Designing a nanobody against a bacterial glyoxalase

This site on a glyoxalase from Alphaproteobacteria poses a problem of mixed chemistry. Aromatic and aliphatic side chains lie among acidic and basic ones, so a binder must cover nonpolar surface while compensating the polar groups it takes out of water. Every structure here is computed, and every statement about binding is inferred from those models rather than measured.

Target sequence: MLGTIDTIRLFVFDLKKSIPFYTDVLGNEPAFQDEDCAIFQSGTVKLMLERVLPDDADEEEMVGRFTGISFAVQDIRKAFAELQARKVQFDGRPEIQPWGGALAHFFDPDGNVLTLVQYPTPD

Starting nanobody: QVQLVETGGGLVQAGGSLRLSCAASGNISGVQRMGWYRQAPGKQRELVAAIAIADYTYYADSVQGRFTISRDNAKNAVYLQMNSLTPEDTAVYFCNALKFDSGGGGTDYRYWGQGTQVTVSS

Modelled complex:
């Protein structure tokens, strides 16, 4: 039987660039870091930045991908504006989806793609 | 669809320099990273240099300090300046683009150029 989701791994080339970025957008310092990884606590789930060498042919393709990681926000337009003011690059403005929520996608320093999600308000 | 066209390869003496160019065309919206890979005979293809959103750059250890990747957004082009070349740099160099398409919930696509030969003679 599977337990709970414990860790999501996200691959990066340079922790010296990635740690300041995620510290800023998450609002917290890593709970753990060494030369190979940094771990941020996000609720009950760990977000682990894992260093991959650019010349590692087996692993470099894991960097700069669409991650499927979504961060829930109460007000996506406000979150978008705040992150843009911090110079976070977005794929585009927040867009309403057919299911009624809104999404906005942003990039980390390596081009990994993460997502803001605003769920529809019950009415 | 993204099309990538490399130019600038050739034969150069050790210690010399070359500048590779990669022109991107087609639907280039959402390209989050471009890079140069190389493949020497009998070896696996390796990432040499990459330039991502906001011009963050990354280099393989073997080329750090000798190669410089840059981008011209007006021309949709990426360049690799290669200095202090050695015979170990002999390879086919490929341009690569990583594109995010937000349609359908999000998808990554990778596009490759045809490659350009770089040969460094001693």
């Amino acid at each position: 039987m599977l337990g709970t989701i414990d860790t999501i791994r996200l691959f990066v080339f340079d922790l010296k660039k990635s740690i300041p970025f995620y510290t800023d957008v998450l609002g917290n310092e890593p709970a753990f870091q060494d030369e190979d990884c940094a771990i941020f606590q996000s609720g009950t789930v760990k977000l682990m930045l894992e260093r991959v060498l650019p010349d590692d042919a087996d692993e470099e393709e894991m960097v700069g991908r669409f991650t499927g990681i979504s961060f829930a926000v109460q007000d996506i337009r406000k979150a978008f504006a705040e992150l843009q003011a911090r110079k976070v690059q977005f794929d585009g403005r927040p867009e309403i989806q057919p299911w009624g929520g809104a999404l906005a996608h942003f990039f980390d320093p390596d081009g990994n793609v993460l997502t803001l999600v605003q769920y529809p308000t019950p009415d | 669809q993204v099309q990538l066209v490399e130019t600038g390869g050739g034969l150069v003496q050790a210690g010399g320099s070359l500048r590779l160019s990669c022109a991107a065309s087609g639907n280039i919206s959402g390209v989050q990273r471009m890079g140069w890979y190389r493949q020497a005979p009998g070896k696996q293809r390796e990432l040499v240099a990459a330039i991502a959103i906001a011009d963050y750059t990354y280099y393989a250890d073997s080329v750090q300090g000798r190669f410089t990747i840059s981008r011209d957004n007006a021309k949709n082009a990426v360049y690799l300046q290669m200095n202090s070349l050695t015979p170990e740099d002999t390879a086919v160099y490929f341009c690569n683009a990583l594109k995010f398409d937000s349609g359908g919930g999000g998808t990554d696509y990778r596009y490759w150029g045809q490659g350009t030969q770089v040969t460094v003679s001693s």

Numbering is sequential along each chain, not by an antibody scheme. Substitutions are always in the binder, and each variant is made from the running best and compared with it.

1. F100G removes a CDR3 ring that lies against the target's Phe66, Asp91, His105, Phe107 and Val113. The change is predicted to destabilize the complex greatly. No reliable binding geometry emerges, probably because glycine leaves this largely nonpolar patch uncovered.

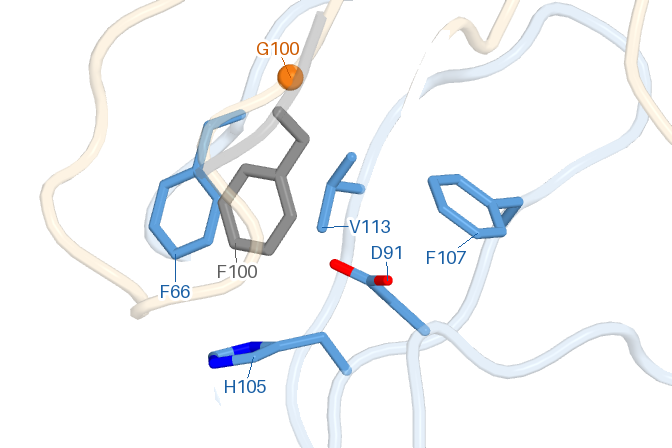
F100G beside target Phe66, His105 and Phe107, with the old side chain gray, the new one orange and target residues blue. Each close-up shows one of several predicted models, with close polar atoms joined by dashes; the text counts only contacts that most of the models share.

2. D108E lengthens a CDR3 acid that contacts target Arg65 and Phe66 and hydrogen-bonds to the Phe66 backbone. The variant is predicted to destabilize the complex. Its placement is uncertain, so the contacts offer no explanation.

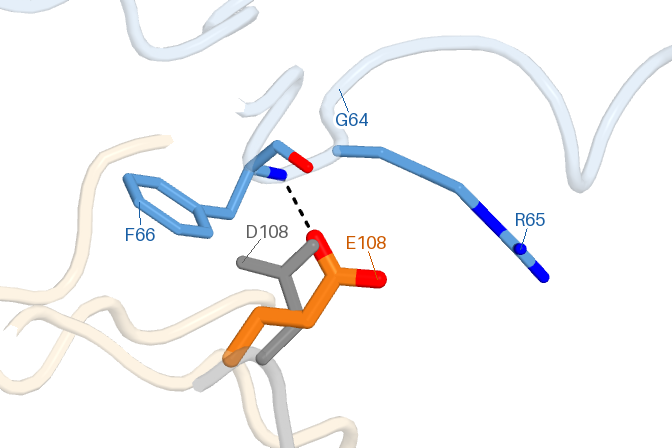
D108E with target Gly64, Arg65 and Phe66.

3. Y56I+D108E pairs the same longer acid with replacement of a CDR2 tyrosine that rests on target Pro109. Predicted stability is essentially unchanged. Ile56 touches target Lys17 and Pro109, while Glu108 keeps the aspartate's contacts and adds a salt bridge to Arg65. Glutamate can therefore fit in this context, but the pair offers no advantage, and the starting design remains the running best.

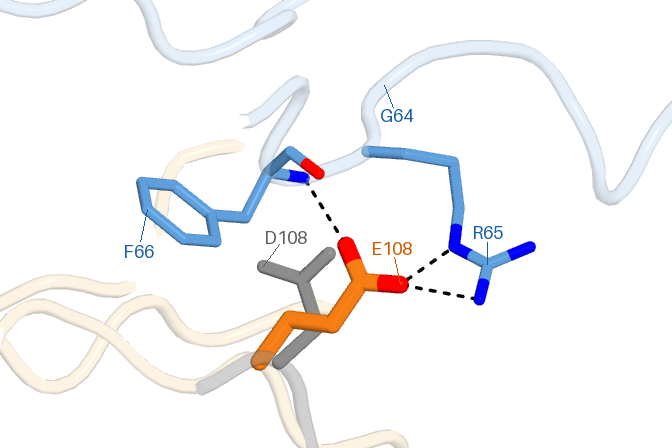
D108E, from the double substitution, with target Gly64, Arg65 and Phe66.

4. G106Y puts a large ring where a CDR3 glycine only grazes target Phe66. It is predicted to destabilize the complex, and the binder finds no dependable position. The loop may need glycine's flexibility or lack room for tyrosine.

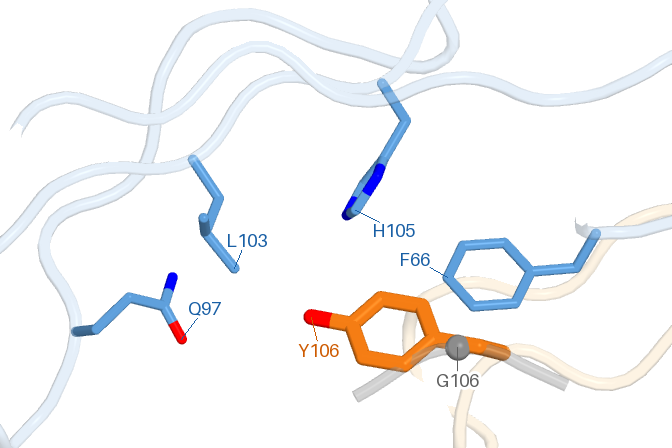
G106Y near target Phe66, Gln97, Leu103 and His105.

5. I53E+Y58E introduces acids into CDR2. Ile53 contacts target Gln89 and Phe107, while Tyr58 lies against Phe13, Asp14, Lys17 and Asp110 and hydrogen-bonds to Asp110 and the Pro109 backbone. A large destabilization is predicted, with no trustworthy arrangement of the chains. Losing nonpolar surface and bringing negative charge near target aspartates could both hurt, but neither substitution is isolated.

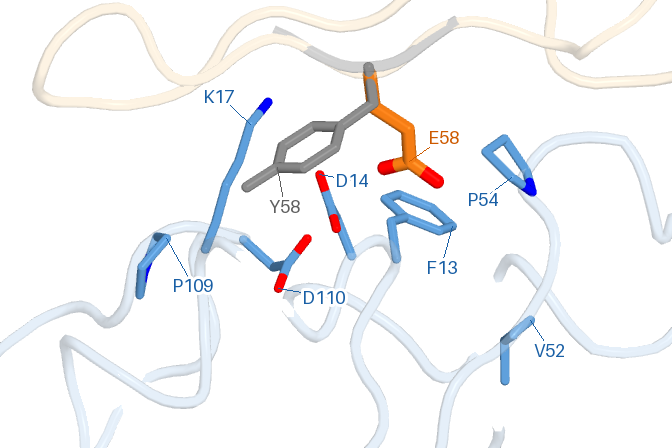
Y58E laid onto the earlier design's pose, near target Phe13, Asp14, Lys17 and Asp110.

6. R33K+A52S alters CDR1 and CDR2. Arg33 touches target Phe13, forms a salt bridge with Glu60 and hydrogen-bonds to the Val63 backbone; Ala52 rests against Asp110. The pair is predicted to stabilize the complex greatly and becomes the running best. Lys33 gives up Phe13 but keeps the other interactions and adds a hydrogen bond to the Glu60 backbone. Ser52 stays against Asp110 and hydrogen-bonds to the Pro109 backbone, and binder Asp108 gains a salt bridge with Arg65. Better pairing with the target's backbone may explain the gain, though this variant cannot apportion the credit.

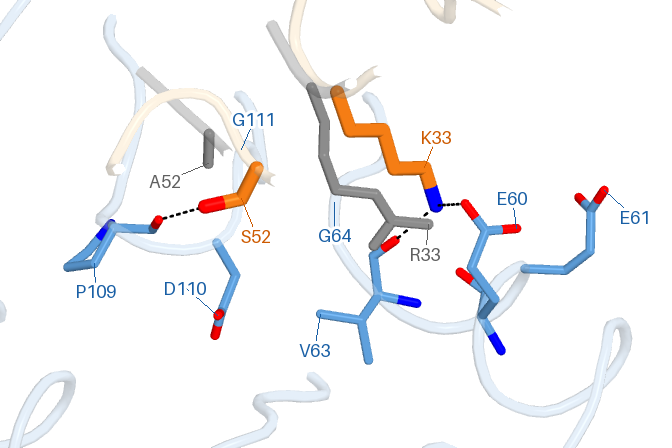
R33K+A52S with target Glu60, Val63, Pro109 and Asp110.

7. F100Y adds a hydroxyl to the ring that now contacts target Phe66, Asp91, His105 and Val113. This small addition is predicted to destabilize the complex severely, and no convincing pose remains. The hydroxyl may crowd the site or be buried without a suitable partner.

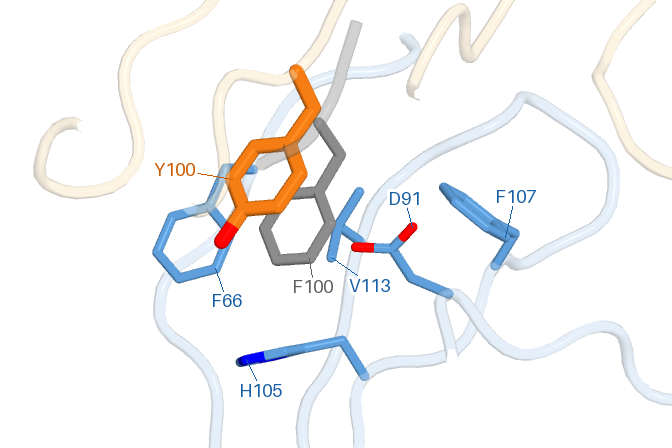
F100Y among target Phe66, Asp91, His105, Phe107 and Val113.

8. Q32T shortens a CDR1 side chain that hydrogen-bonds to the backbone of target Gly64 and Gly111 and touches Phe107, Gly111 and Val113. The prediction is a less stable complex. Thr32 loses the Gly111 hydrogen bond and the Val113 contact, and binder Arg110 loses a salt bridge with Glu60. Threonine seems too short to link both stretches of backbone.

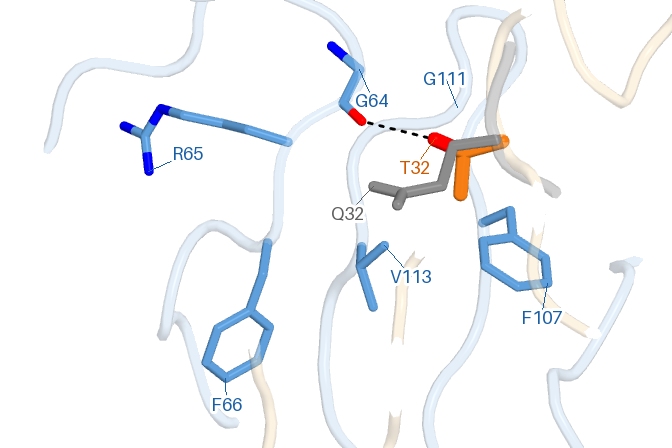
Q32T with target Gly64, Phe107, Gly111 and Val113.

9. Y56F+D108G removes a hydroxyl and an acidic side chain. Tyr56 contacts target Lys17 and Pro109, while Asp108 pairs with Arg65, touches Phe66 and hydrogen-bonds to its backbone. Together the substitutions are predicted to destabilize the complex markedly. The pose is unreliable, and either could be responsible.

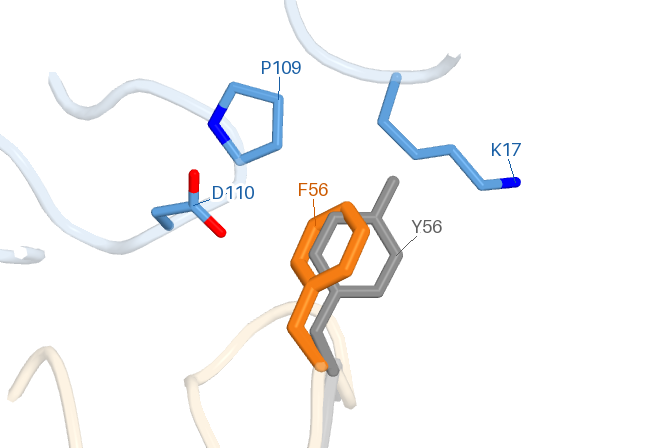
Y56F laid onto the earlier design's pose, beside target Lys17, Pro109 and Asp110.

10. D108G alone removes the acid that engages target Arg65 and Phe66. Again the predicted destabilization is large and the geometry unresolved. Losing the carboxylate, perhaps along with a loosening of the loop, could account for the previous result without any harm from Y56F.

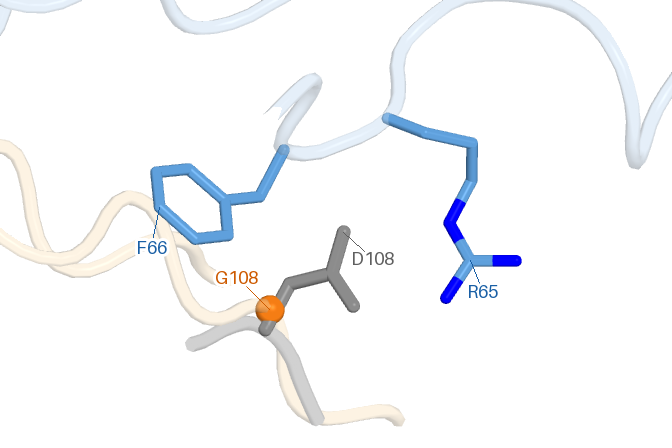
D108G laid onto the earlier design's pose, beside target Arg65 and Phe66.

11. Y59I+S102N changes residues at the margins: Tyr59 in CDR2 brushes target Pro54, and Ser102 in CDR3 brushes Asp91 and His105. The combination is predicted to destabilize the complex. Ile59 makes no persistent contact, while Asn102 hydrogen-bonds to Asp91. Elsewhere, binder Tyr37 and Ser52 lose their hydrogen bonds to Glu60 and the Pro109 backbone, which may outweigh the local gain.

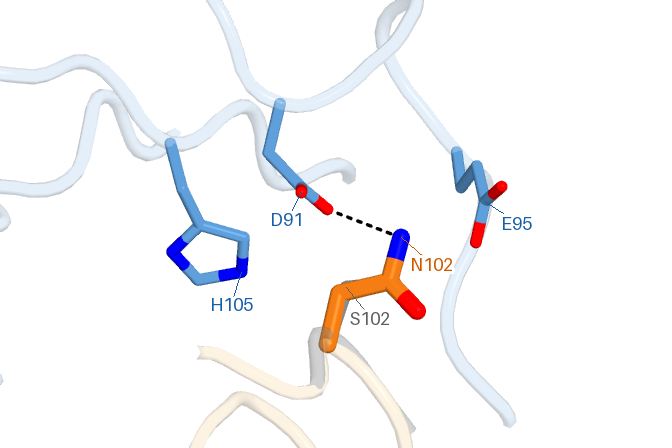
S102N with target Asp91, Glu95 and His105.

12. F100H places a smaller, polar ring where phenylalanine meets target Phe66, Asp91, His105 and Val113. Predicted stability falls steeply, and the binder cannot be placed reliably. Taken with glycine and tyrosine, this suggests that the site needs both the size and the nonpolar character of phenylalanine.

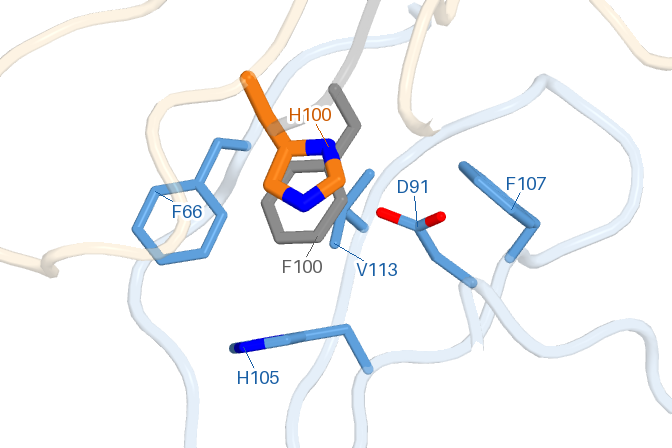
F100H among target Phe66, Asp91, His105, Phe107 and Val113.

13. I53T+G105S adds hydroxyls to CDR2 and CDR3. Ile53 sits against target Gln89 and Phe107, while Gly105 lightly touches Phe66, Gln97, Leu103 and His105. This variant is predicted to destabilize the complex strongly. Thr53 has no lasting contact, Ser105 only skims Phe66 and His105, and binder Tyr58 loses its hydrogen bond to Asp110. Poorer nonpolar anchoring of CDR2 is a plausible cause, although the serine may contribute.

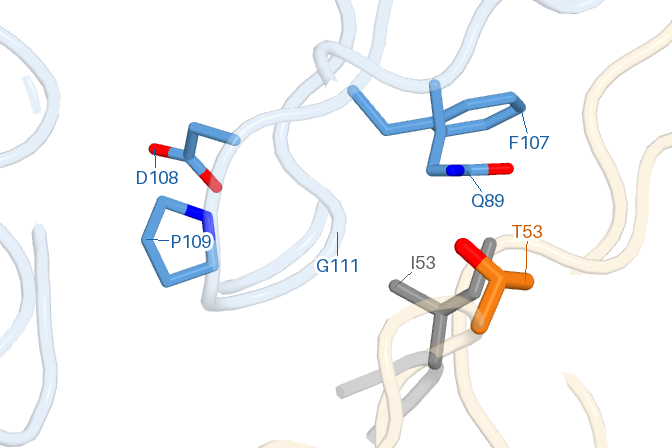
I53T with target Gln89, Phe107 and Pro109.

14. L98I moves the branch point of a CDR3 side chain that makes only glancing contact with target Gly64 and Arg65. It is predicted to stabilize the complex and is carried forward as the running best. Ile98 settles against Arg65, perhaps fitting the aliphatic part of that side chain better. The gain comes even though binder Lys33 loses its salt bridge and backbone hydrogen bond with Glu60.

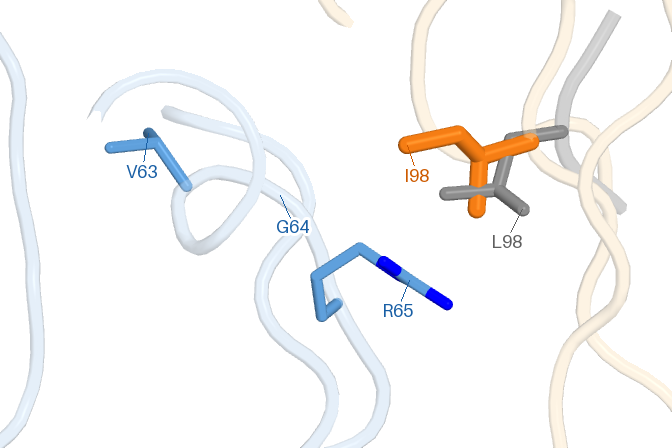
L98I with target Val63, Gly64 and Arg65.

15. K33R restores the original arginine in place of a lysine that hydrogen-bonds to the backbone of target Val63. The reversal is predicted to destabilize the complex. Arg33 keeps that bond and regains Phe13 and the Glu60 salt bridge, but binder Ile98 loses its contact with Arg65, and Asp108 its salt bridge there. The bulkier guanidinium group may shift the interface at CDR3's expense.

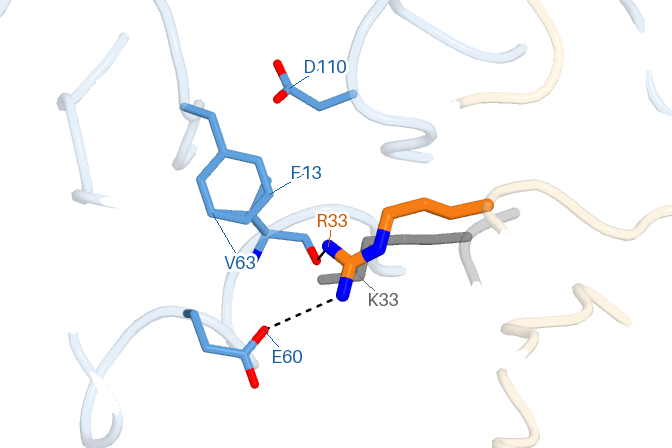
K33R with target Phe13, Glu60, Val63 and Asp110.

The best design overall is variant 14, carrying R33K+A52S+L98I. Its interface is modelled with confidence, and its complex is predicted to be much more stable than the starting one.

Final nanobody: QVQLVETGGGLVQAGGSLRLSCAASGNISGVQKMGWYRQAPGKQRELVAAISIADYTYYADSVQGRFTISRDNAKNAVYLQMNSLTPEDTAVYFCNAIKFDSGGGGTDYRYWGQGTQVTVSS

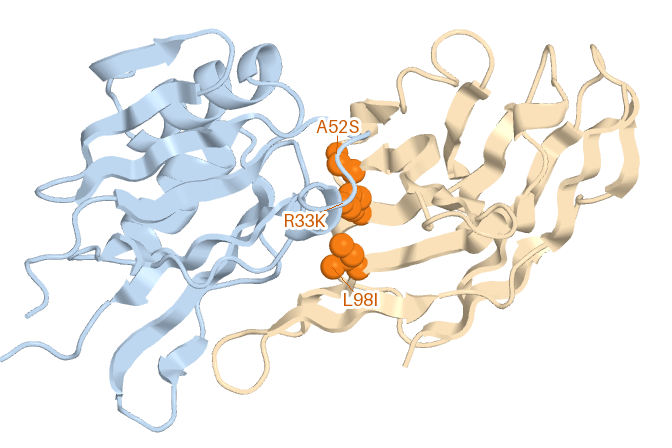
The final complex, with the target pale blue, the binder pale orange and the side chains that differ from the start as orange spheres.

For this target, the predictions favor phenylalanine at binder position 100, covering the patch around target Phe66, His105 and Val113. Next to target Arg65 they favor the branched, nonpolar Ile98 and an acid at position 108, preferably aspartate. In CDR1, Gln32 supplies the reach to hydrogen-bond with the backbone of target Gly64 and Gly111, and lysine suits position 33 better than arginine. In CDR2, the favored arrangement has the small, polar Ser52 by target Pro109, the nonpolar Ile53 on Phe107, and the aromatic Tyr58 against Phe13 and Asp110, although none of these is tested alone.

The predictions argue against shrinking Phe100 or making it polar, shortening Gln32, removing the acid at 108, and placing a bulky ring at 106. Acids at 53 and 58 together also fare badly. An added hydrogen bond or salt bridge is not enough to favor a design, since it can come at the cost of contacts elsewhere.